The target is a glyoxalase/fosfomycin resistance/dioxygenase domain-containing protein from Sordariomycetes: MPSGGLEQTPPASSQARDDPGLQQRAGPTAARDSAPSSTTTLSAATPKLQSICPVFSTSDLDRWLDHYRTLGFDVDRYGDEYGFARLDGIEIHVSVNPDHDPATTAGCAYVRVDDADALHARWSTVEGGRGPAPVDTSYGLREGGHLDPDGNLIRYGSSITRPAQEEGA

The starting design is a 72-residue helical minibinder: MNIAKLQHDVGKAETPEEIREQQRIVAALIDELEAIENKSLETISQLFTLEFYQNMLESWLAEAEEEERRRQ

Structure prediction before any mutation:
Amino acid sequence: MPSGGLEQTPPASSQARDDPGLQQRAGPTAARDSAPSSTTTLSAATPKLQSICPVFSTSDLDRWLDHYRTLGFDVDRYGDEYGFARLDGIEIHVSVNPDHDPATTAGCAYVRVDDADALHARWSTVEGGRGPAPVDTSYGLREGGHLDPDGNLIRYGSSITRPAQEEGA
Amino acid sequence: MNIAKLQHDVGKAETPEEIREQQRIVAALIDELEAIENKSLETISQLFTLEFYQNMLESWLAEAEEEERRRQ
Repeated sequence: MPSGGLEQTPPASSQARDDPGLQQRAGPTAARDSAPSSTTTLSAATPKLQSICPVFSTSDLDRWLDHYRTLGFDVDRYGDEYGFARLDGIEIHVSVNPDHDPATTAGCAYVRVDDADALHARWSTVEGGRGPAPVDTSYGLREGGHLDPDGNLIRYGSSITRPAQEEGA
Repeated sequence: MNIAKLQHDVGKAETPEEIREQQRIVAALIDELEAIENKSLETISQLFTLEFYQNMLESWLAEAEEEERRRQ
């Protein structure tokens, strides 16, 4: 039953939303009457999801926080058992587990980034971590990754869209 | 497949021999999953994850082989 949290969508489907200039009609699915349905709404407004934060695992909170600060995150902690790393509106948490074992308790998260190569250039110089240079994948993303000192993996991808200045003239 | 263990085993591979061993393991997993007819969403997701590992190992093999040549 607990399936590790990788059940969600593959990253290859970004094409459905890659066209920022595409403005199809707002939708045939909105063809119902807009009757005043305030009386038919649930007892509360439809809840709005606001964010999601991966929770990684570490056996050494200070080391984890130092590593993420070096990656450029703004870090913080709650007591000796929980940490936070924030950058560009994303937030990664860490739970301290004295029995942390990278082979069983390390996590993985996927981050969309505007420029995977620039991120690799910044993160590849950080000691204690490891990751490949980004490559274009079969599913339409340019992907790289970063393994932290606890074995947690951040995979990241950007769209395969070249700047206009690279077109030949 | 056990994702955390695979992530750990791939992430620890440093020498060309270790990296090539992980490449063989990942390639065998890919072959096994690609042979499944009417793949589930889980299987498709696993194949994308294995592609990432395959790409990562290729990048690291090139680096490790260059490092080994410099030590000669």

The site is a set of target strands flanked by loops. The binder's first helix runs past target Pro102, Ala103 and Thr104 toward Arg130. Its third helix lays Phe52 across target Gly144, Gly145, Leu153 and Arg155, with Phe48 against target Tyr139 on one side and Trp60 against the target's Arg130–Pro132 loop on the other. All structures here are predicted, and the outcomes are computed from their interfaces, not measured.

Step 1 introduces A4I and H8Y, which together are predicted to stabilize the complex. Binder Ala4 touches only target Thr104, whereas the larger isoleucine also reaches Ala106. Tyr8 rests on target Pro102 and Ala103, as the histidine did. Fuller coverage of this loop may outweigh the loss of a backbone hydrogen bond between binder Lys5 and target Ala103. Both mutations are carried forward.

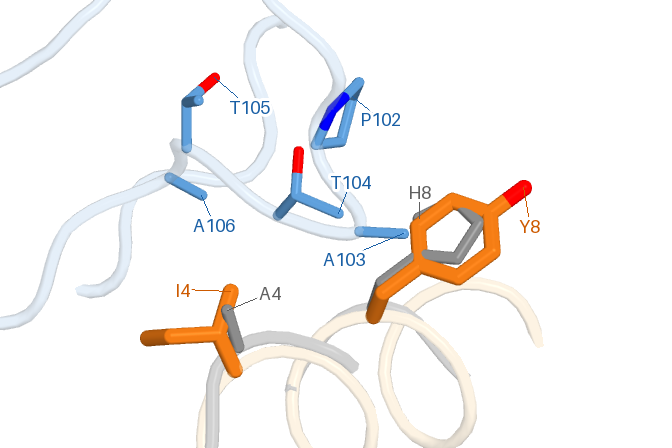
A4I and H8Y beside target Pro102 to Ala106, with old side chains in gray, new ones in orange and target residues in blue. Here and below, any dashes link polar atoms that lie close in one sampled model; the text follows the consensus of the predictions, so the two can differ.

Step 2 makes F48V and E51Q, and the pair is predicted to destabilize the complex relative to the best design so far. Binder Val48 still meets target Tyr139, but has no ring to offer it. Binder Glu51 lies along target Thr137, Ser138 and Tyr139 and hydrogen-bonds to both the backbone and the side chain of Ser138, while glutamine merely grazes Tyr139. The charged carboxylate is probably the better acceptor here. Neither mutation is kept.

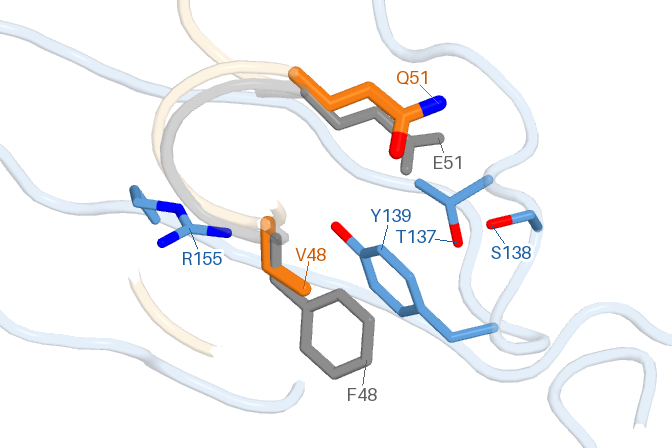
F48V and E51Q with target Thr137, Ser138, Tyr139 and Arg155.

In step 3, I4N and Y8H are predicted to destabilize the complex. Binder Asn4 stays on target Thr104 and trades packing against Ala106 for a hydrogen bond to its backbone, while His8 keeps the tyrosine's partners. A polar group must shed water to make such a bond, so the trade may gain little, although the smaller ring at position 8 could equally be responsible. Ile4 and Tyr8 remain.

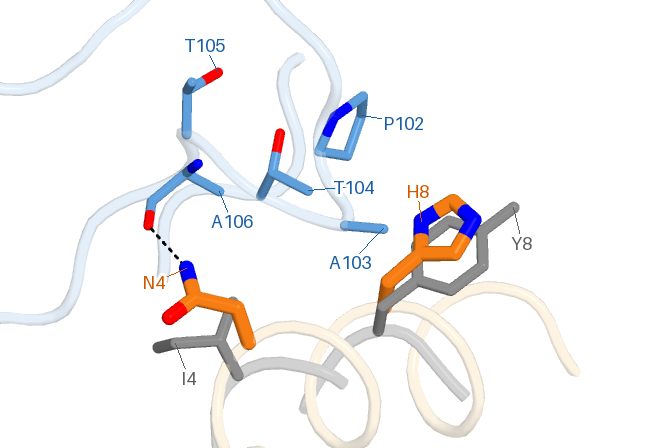
I4N and Y8H along the target loop from Pro102 to Ala106.

Step 4 combines K5R, Y8V and E14K, with strong destabilization as the predicted result. Beforehand, binder Tyr8 covers target Pro102 and Ala103, while Lys5 and Glu14 only brush target Ala103 and Arg130, respectively. The variant cannot be placed reliably, so its contacts are unknown. Valine may be too short to replace the ring, and Lys14 may repel the arginine. All three are discarded.

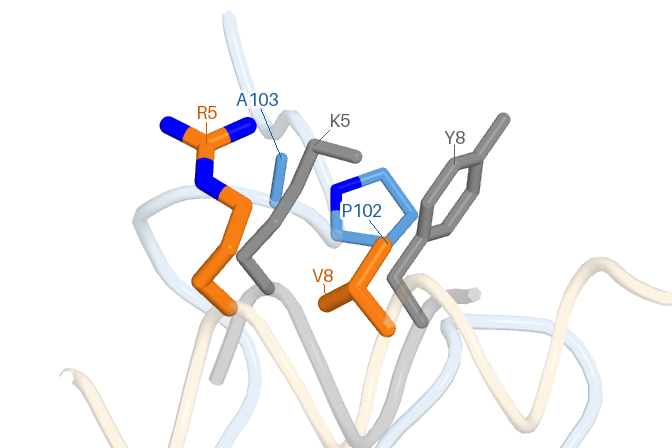
Y8V and K5R near target Pro102 and Ala103.

The mutations of step 5, I4R and A13D, are predicted to destabilize the complex greatly. In the best design so far, Ile4 sits against target Thr104 and Ala106, and the backbone of Ala13 hydrogen-bonds to target Arg130. No dependable arrangement emerges for the variant. Aspartate near an arginine might look attractive, but the existing bond depends on backbone position, which a new side chain could disturb. Arginine may also fit poorly where isoleucine packed. The pair is dropped.

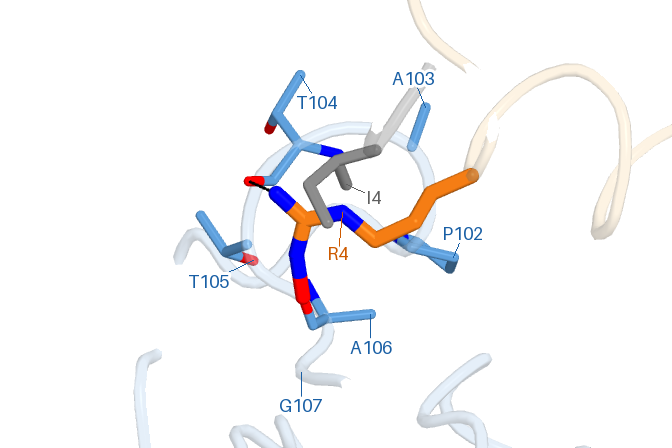
I4R beside target residues Pro102 to Gly107.

Step 6 tries N55Q and W60Q, and the modelled complex is much less stable. Binder Gln55 preserves the contact with target Val135. Trp60, however, spreads over target Arg130, Gly131, Pro132 and Leu147, and its replacement scarcely reaches Arg130. Losing that broad, flat surface is the likeliest cause. Farther along the helix, binder Glu51 also loses its bond to the backbone of target Ser138. The design is left as it was.

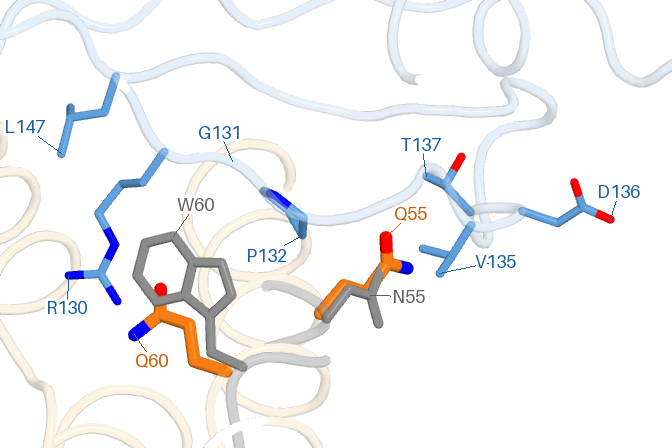
W60Q and N55Q with target Arg130, Gly131, Pro132, Val135 and Leu147.

With E14Y and E51D, step 7 is predicted to destabilize the complex sharply. Aspartate keeps the charge of binder Glu51 but is one methylene shorter, so it may fall short of target Ser138. Tyr14 meanwhile removes a negative charge near target Arg130. Without a trustworthy model of the bound variant, both explanations are tentative. Both glutamates are retained.

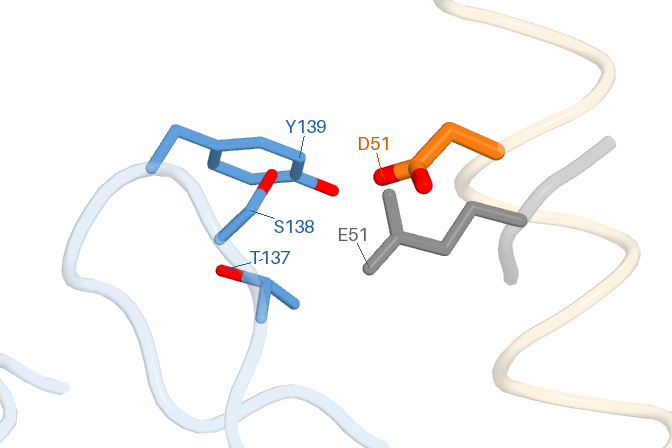
E51D opposite target Thr137, Ser138 and Tyr139.

Step 8 brings in Q7E, A13V and E14A, for a large predicted loss of stability. Binder Gln7 lies against target Leu153 and hydrogen-bonds to the backbones of Gly107 and Gly151. Its amide can donate hydrogen bonds to backbone carbonyls, which a carboxylate cannot do. That is a plausible cause, but the variant's placement is uncertain, and the two changes near target Arg130 may contribute. None is adopted.

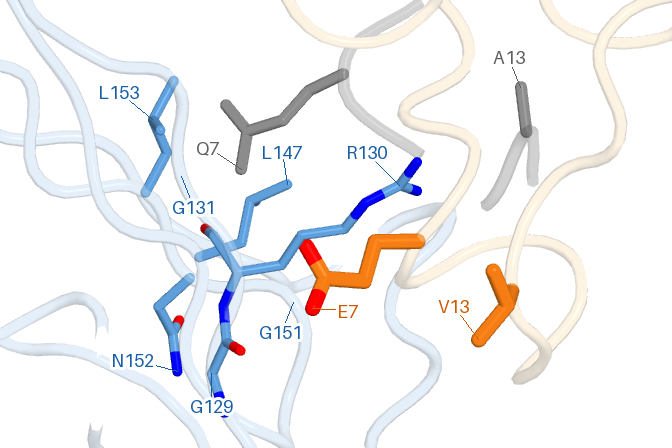
Q7E and A13V, laid onto the earlier design's pose, with target Arg130, Leu147, Gly151 and Leu153.

In step 9, E51V and W60E are predicted to destabilize the complex severely. Binder Val51 makes no lasting contact, so the hydrogen bonds to target Ser138 disappear. Glu60 forms a salt bridge with target Arg130 but gives up the tryptophan's packing. The new ion pair apparently cannot repay losses at both ends of the helix's contact surface, and the mutations are set aside.

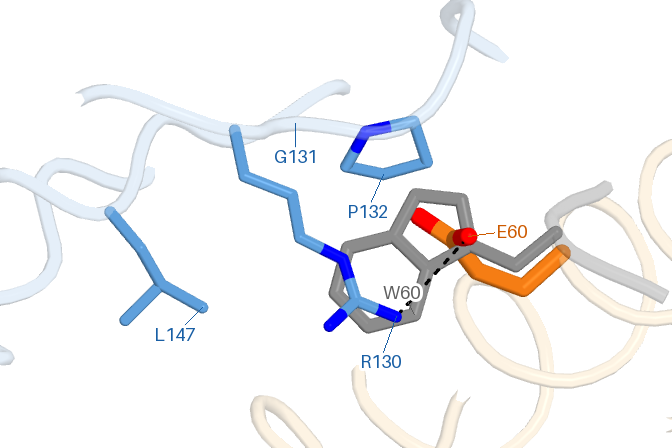
W60E among target Arg130, Gly131, Pro132 and Leu147.

Step 10 pairs E58A with W60F and is predicted to stabilize the complex. Binder Phe60 still covers target Arg130, Gly131 and Pro132, though not Leu147, and position 58 has no persistent contact before or after. Binder Thr49 loses a hydrogen bond to target Arg155, and Phe52 loses touch with target Gly144, so the contacts do not explain the gain. Comparison with glutamine and glutamate at position 60 does suggest that this loop prefers an aromatic face. Both mutations join the best design so far.

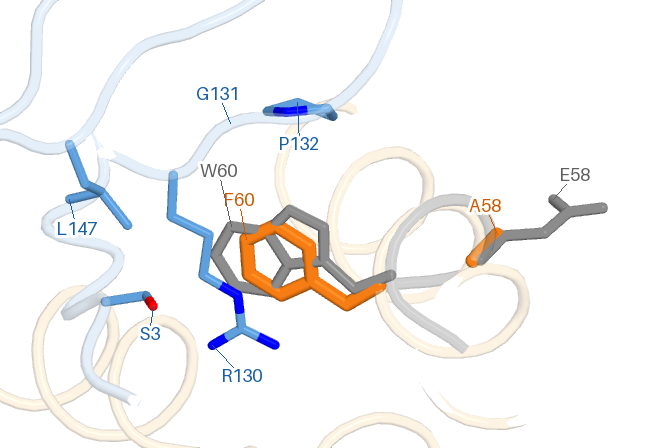
W60F and E58A, with the old binder laid onto the new pose, near target Arg130, Gly131, Pro132 and Leu147.

Step 11 makes I3M, F48Y and L57A, and the computed complex becomes more stable. Binder Tyr48 keeps an aromatic ring against target Tyr139, while positions 3 and 57 remain without steady target partners. Elsewhere, binder Phe52 gains contact with target Pro132, and binder Met56 with target Leu147. The third helix may settle more closely onto the site, but no single mutation can be credited. All three are carried forward.

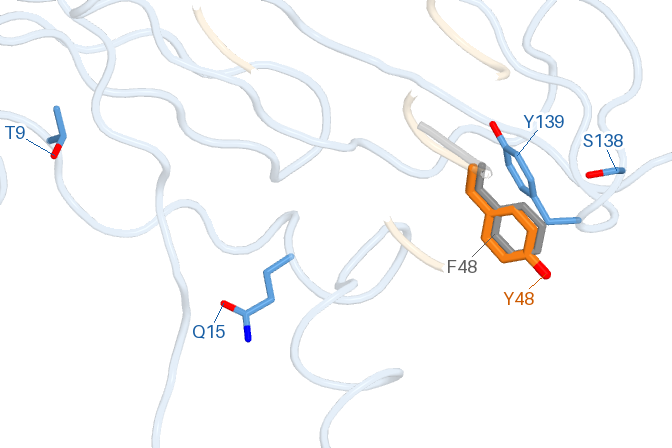
F48Y next to target Ser138 and Tyr139.

A13I and F52W, in step 12, are predicted to destabilize the complex strongly. Binder Phe52 is by now surrounded by target Pro132, Glu143, Gly145, Leu153 and Arg155. Glycine leaves room for a ring to lie close to a strand, but perhaps not enough for an indole. Isoleucine could also upset the backbone bond from binder position 13 to target Arg130. The variant yields no reliable bound structure to distinguish these possibilities, and it is not retained.

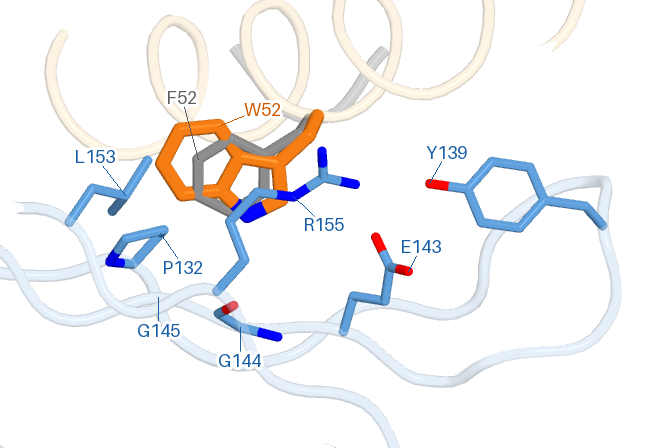
F52W amid target Pro132, Glu143, Gly144, Gly145, Leu153 and Arg155.

Step 13 introduces I4L, G11K and S59Y, and predicted stability falls steeply. The binder shifts and makes new contacts: Lys11 hydrogen-bonds to the backbones of target Pro102 and Gly151, Tyr59 covers target Arg130 to Pro132 and bonds to the Gly131 backbone, and Glu63 forms a salt bridge with target Arg130. In exchange, binder Gln7 loses its hydrogen bonds and packing, and Leu4 leaves target Thr104. The bonds from binder Gly11 to target Arg130 and from binder Ser59 to target Ala133 also go. Large side chains at formerly small positions seem to push the binder out of a better arrangement, and the mutations are rejected.

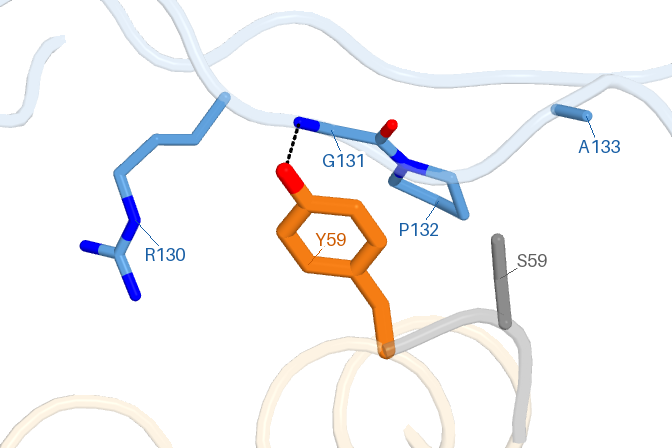
S59Y against target Arg130, Gly131, Pro132 and Ala133.

In step 14, Y8E and F52D are predicted to leave the complex far less stable. Each replaces a packed ring with a carboxylate, one at target Pro102 and Ala103, the other over the strands. Although target Arg155 is nearby, aspartate would probably be costly to bury beside Leu153 and would fill little of the space. The new contacts cannot be modelled with confidence, and both rings stay.

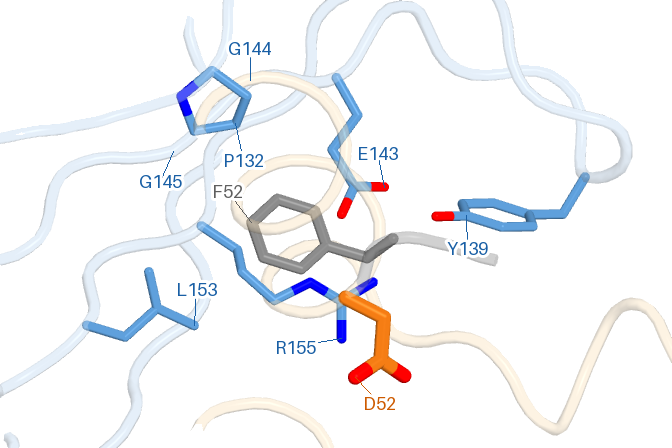
F52D, laid onto the earlier design's pose, with target Pro132, Glu143, Gly145, Leu153 and Arg155.

Step 15 tests G11E and Y48P, which are predicted to destabilize the complex by a wide margin. Binder Gly11 bonds to target Arg130 through its backbone, and glutamate, like lysine before it, may be too bulky there. Proline removes the ring that meets target Tyr139 and can distort a helix. The variant has no well-defined position on the target, and neither change is kept.

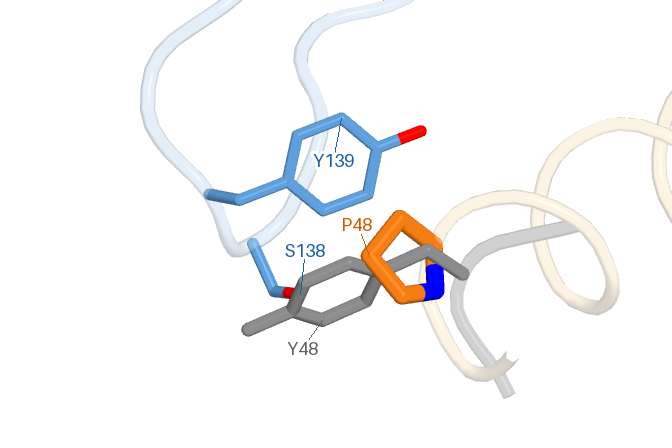
Y48P beside target Ser138 and Tyr139.

The best design overall carries I3M, A4I, H8Y, F48Y, L57A, E58A and W60F. Its interface is modelled with confidence, and its complex is predicted to be far more stable than the starting one.

Its sequence is: MNMIKLQYDVGKAETPEEIREQQRIVAALIDELEAIENKSLETISQLYTLEFYQNMAASFLAEAEEEERRRQ

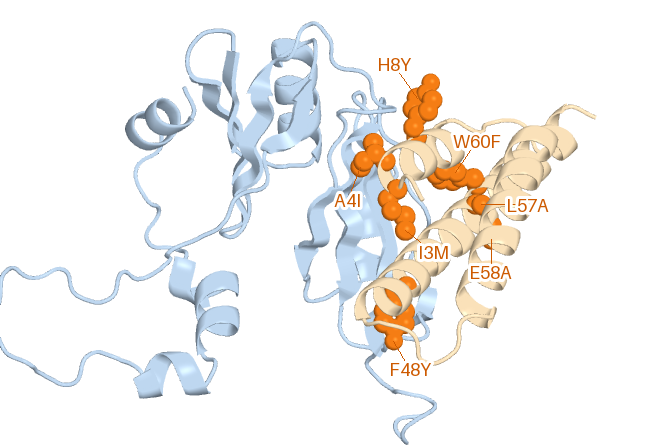
The final complex, with the target in pale blue, the binder in pale orange and side chains that differ from the start as orange spheres.

Because the mutations come in groups, preferences at single positions are inferences. On the binder's first helix, the predictions favor isoleucine at position 4 against target Thr104, tyrosine at 8 over target Pro102 and Ala103, and glutamine at 7 to bond with the backbones of target Gly107 and Gly151. They also favor keeping binder Gly11 and Ala13 small, where the backbone meets target Arg130.

On the third helix, they favor aromatic rings of moderate size: tyrosine or phenylalanine at 48 against target Tyr139, phenylalanine at 52 over the strands, and phenylalanine at 60 on the target's Arg130–Pro132 loop. Position 51 appears to need both the length and the charge of glutamate to engage target Ser138. Binder Tyr53, Asn55, Met56 and a small Ser59 complete the surface. The changes to avoid, by these predictions, are replacing packed rings with short or charged side chains, adding bulk at positions 11, 13, 52 and 59, and giving up established packing for a new hydrogen bond or salt bridge.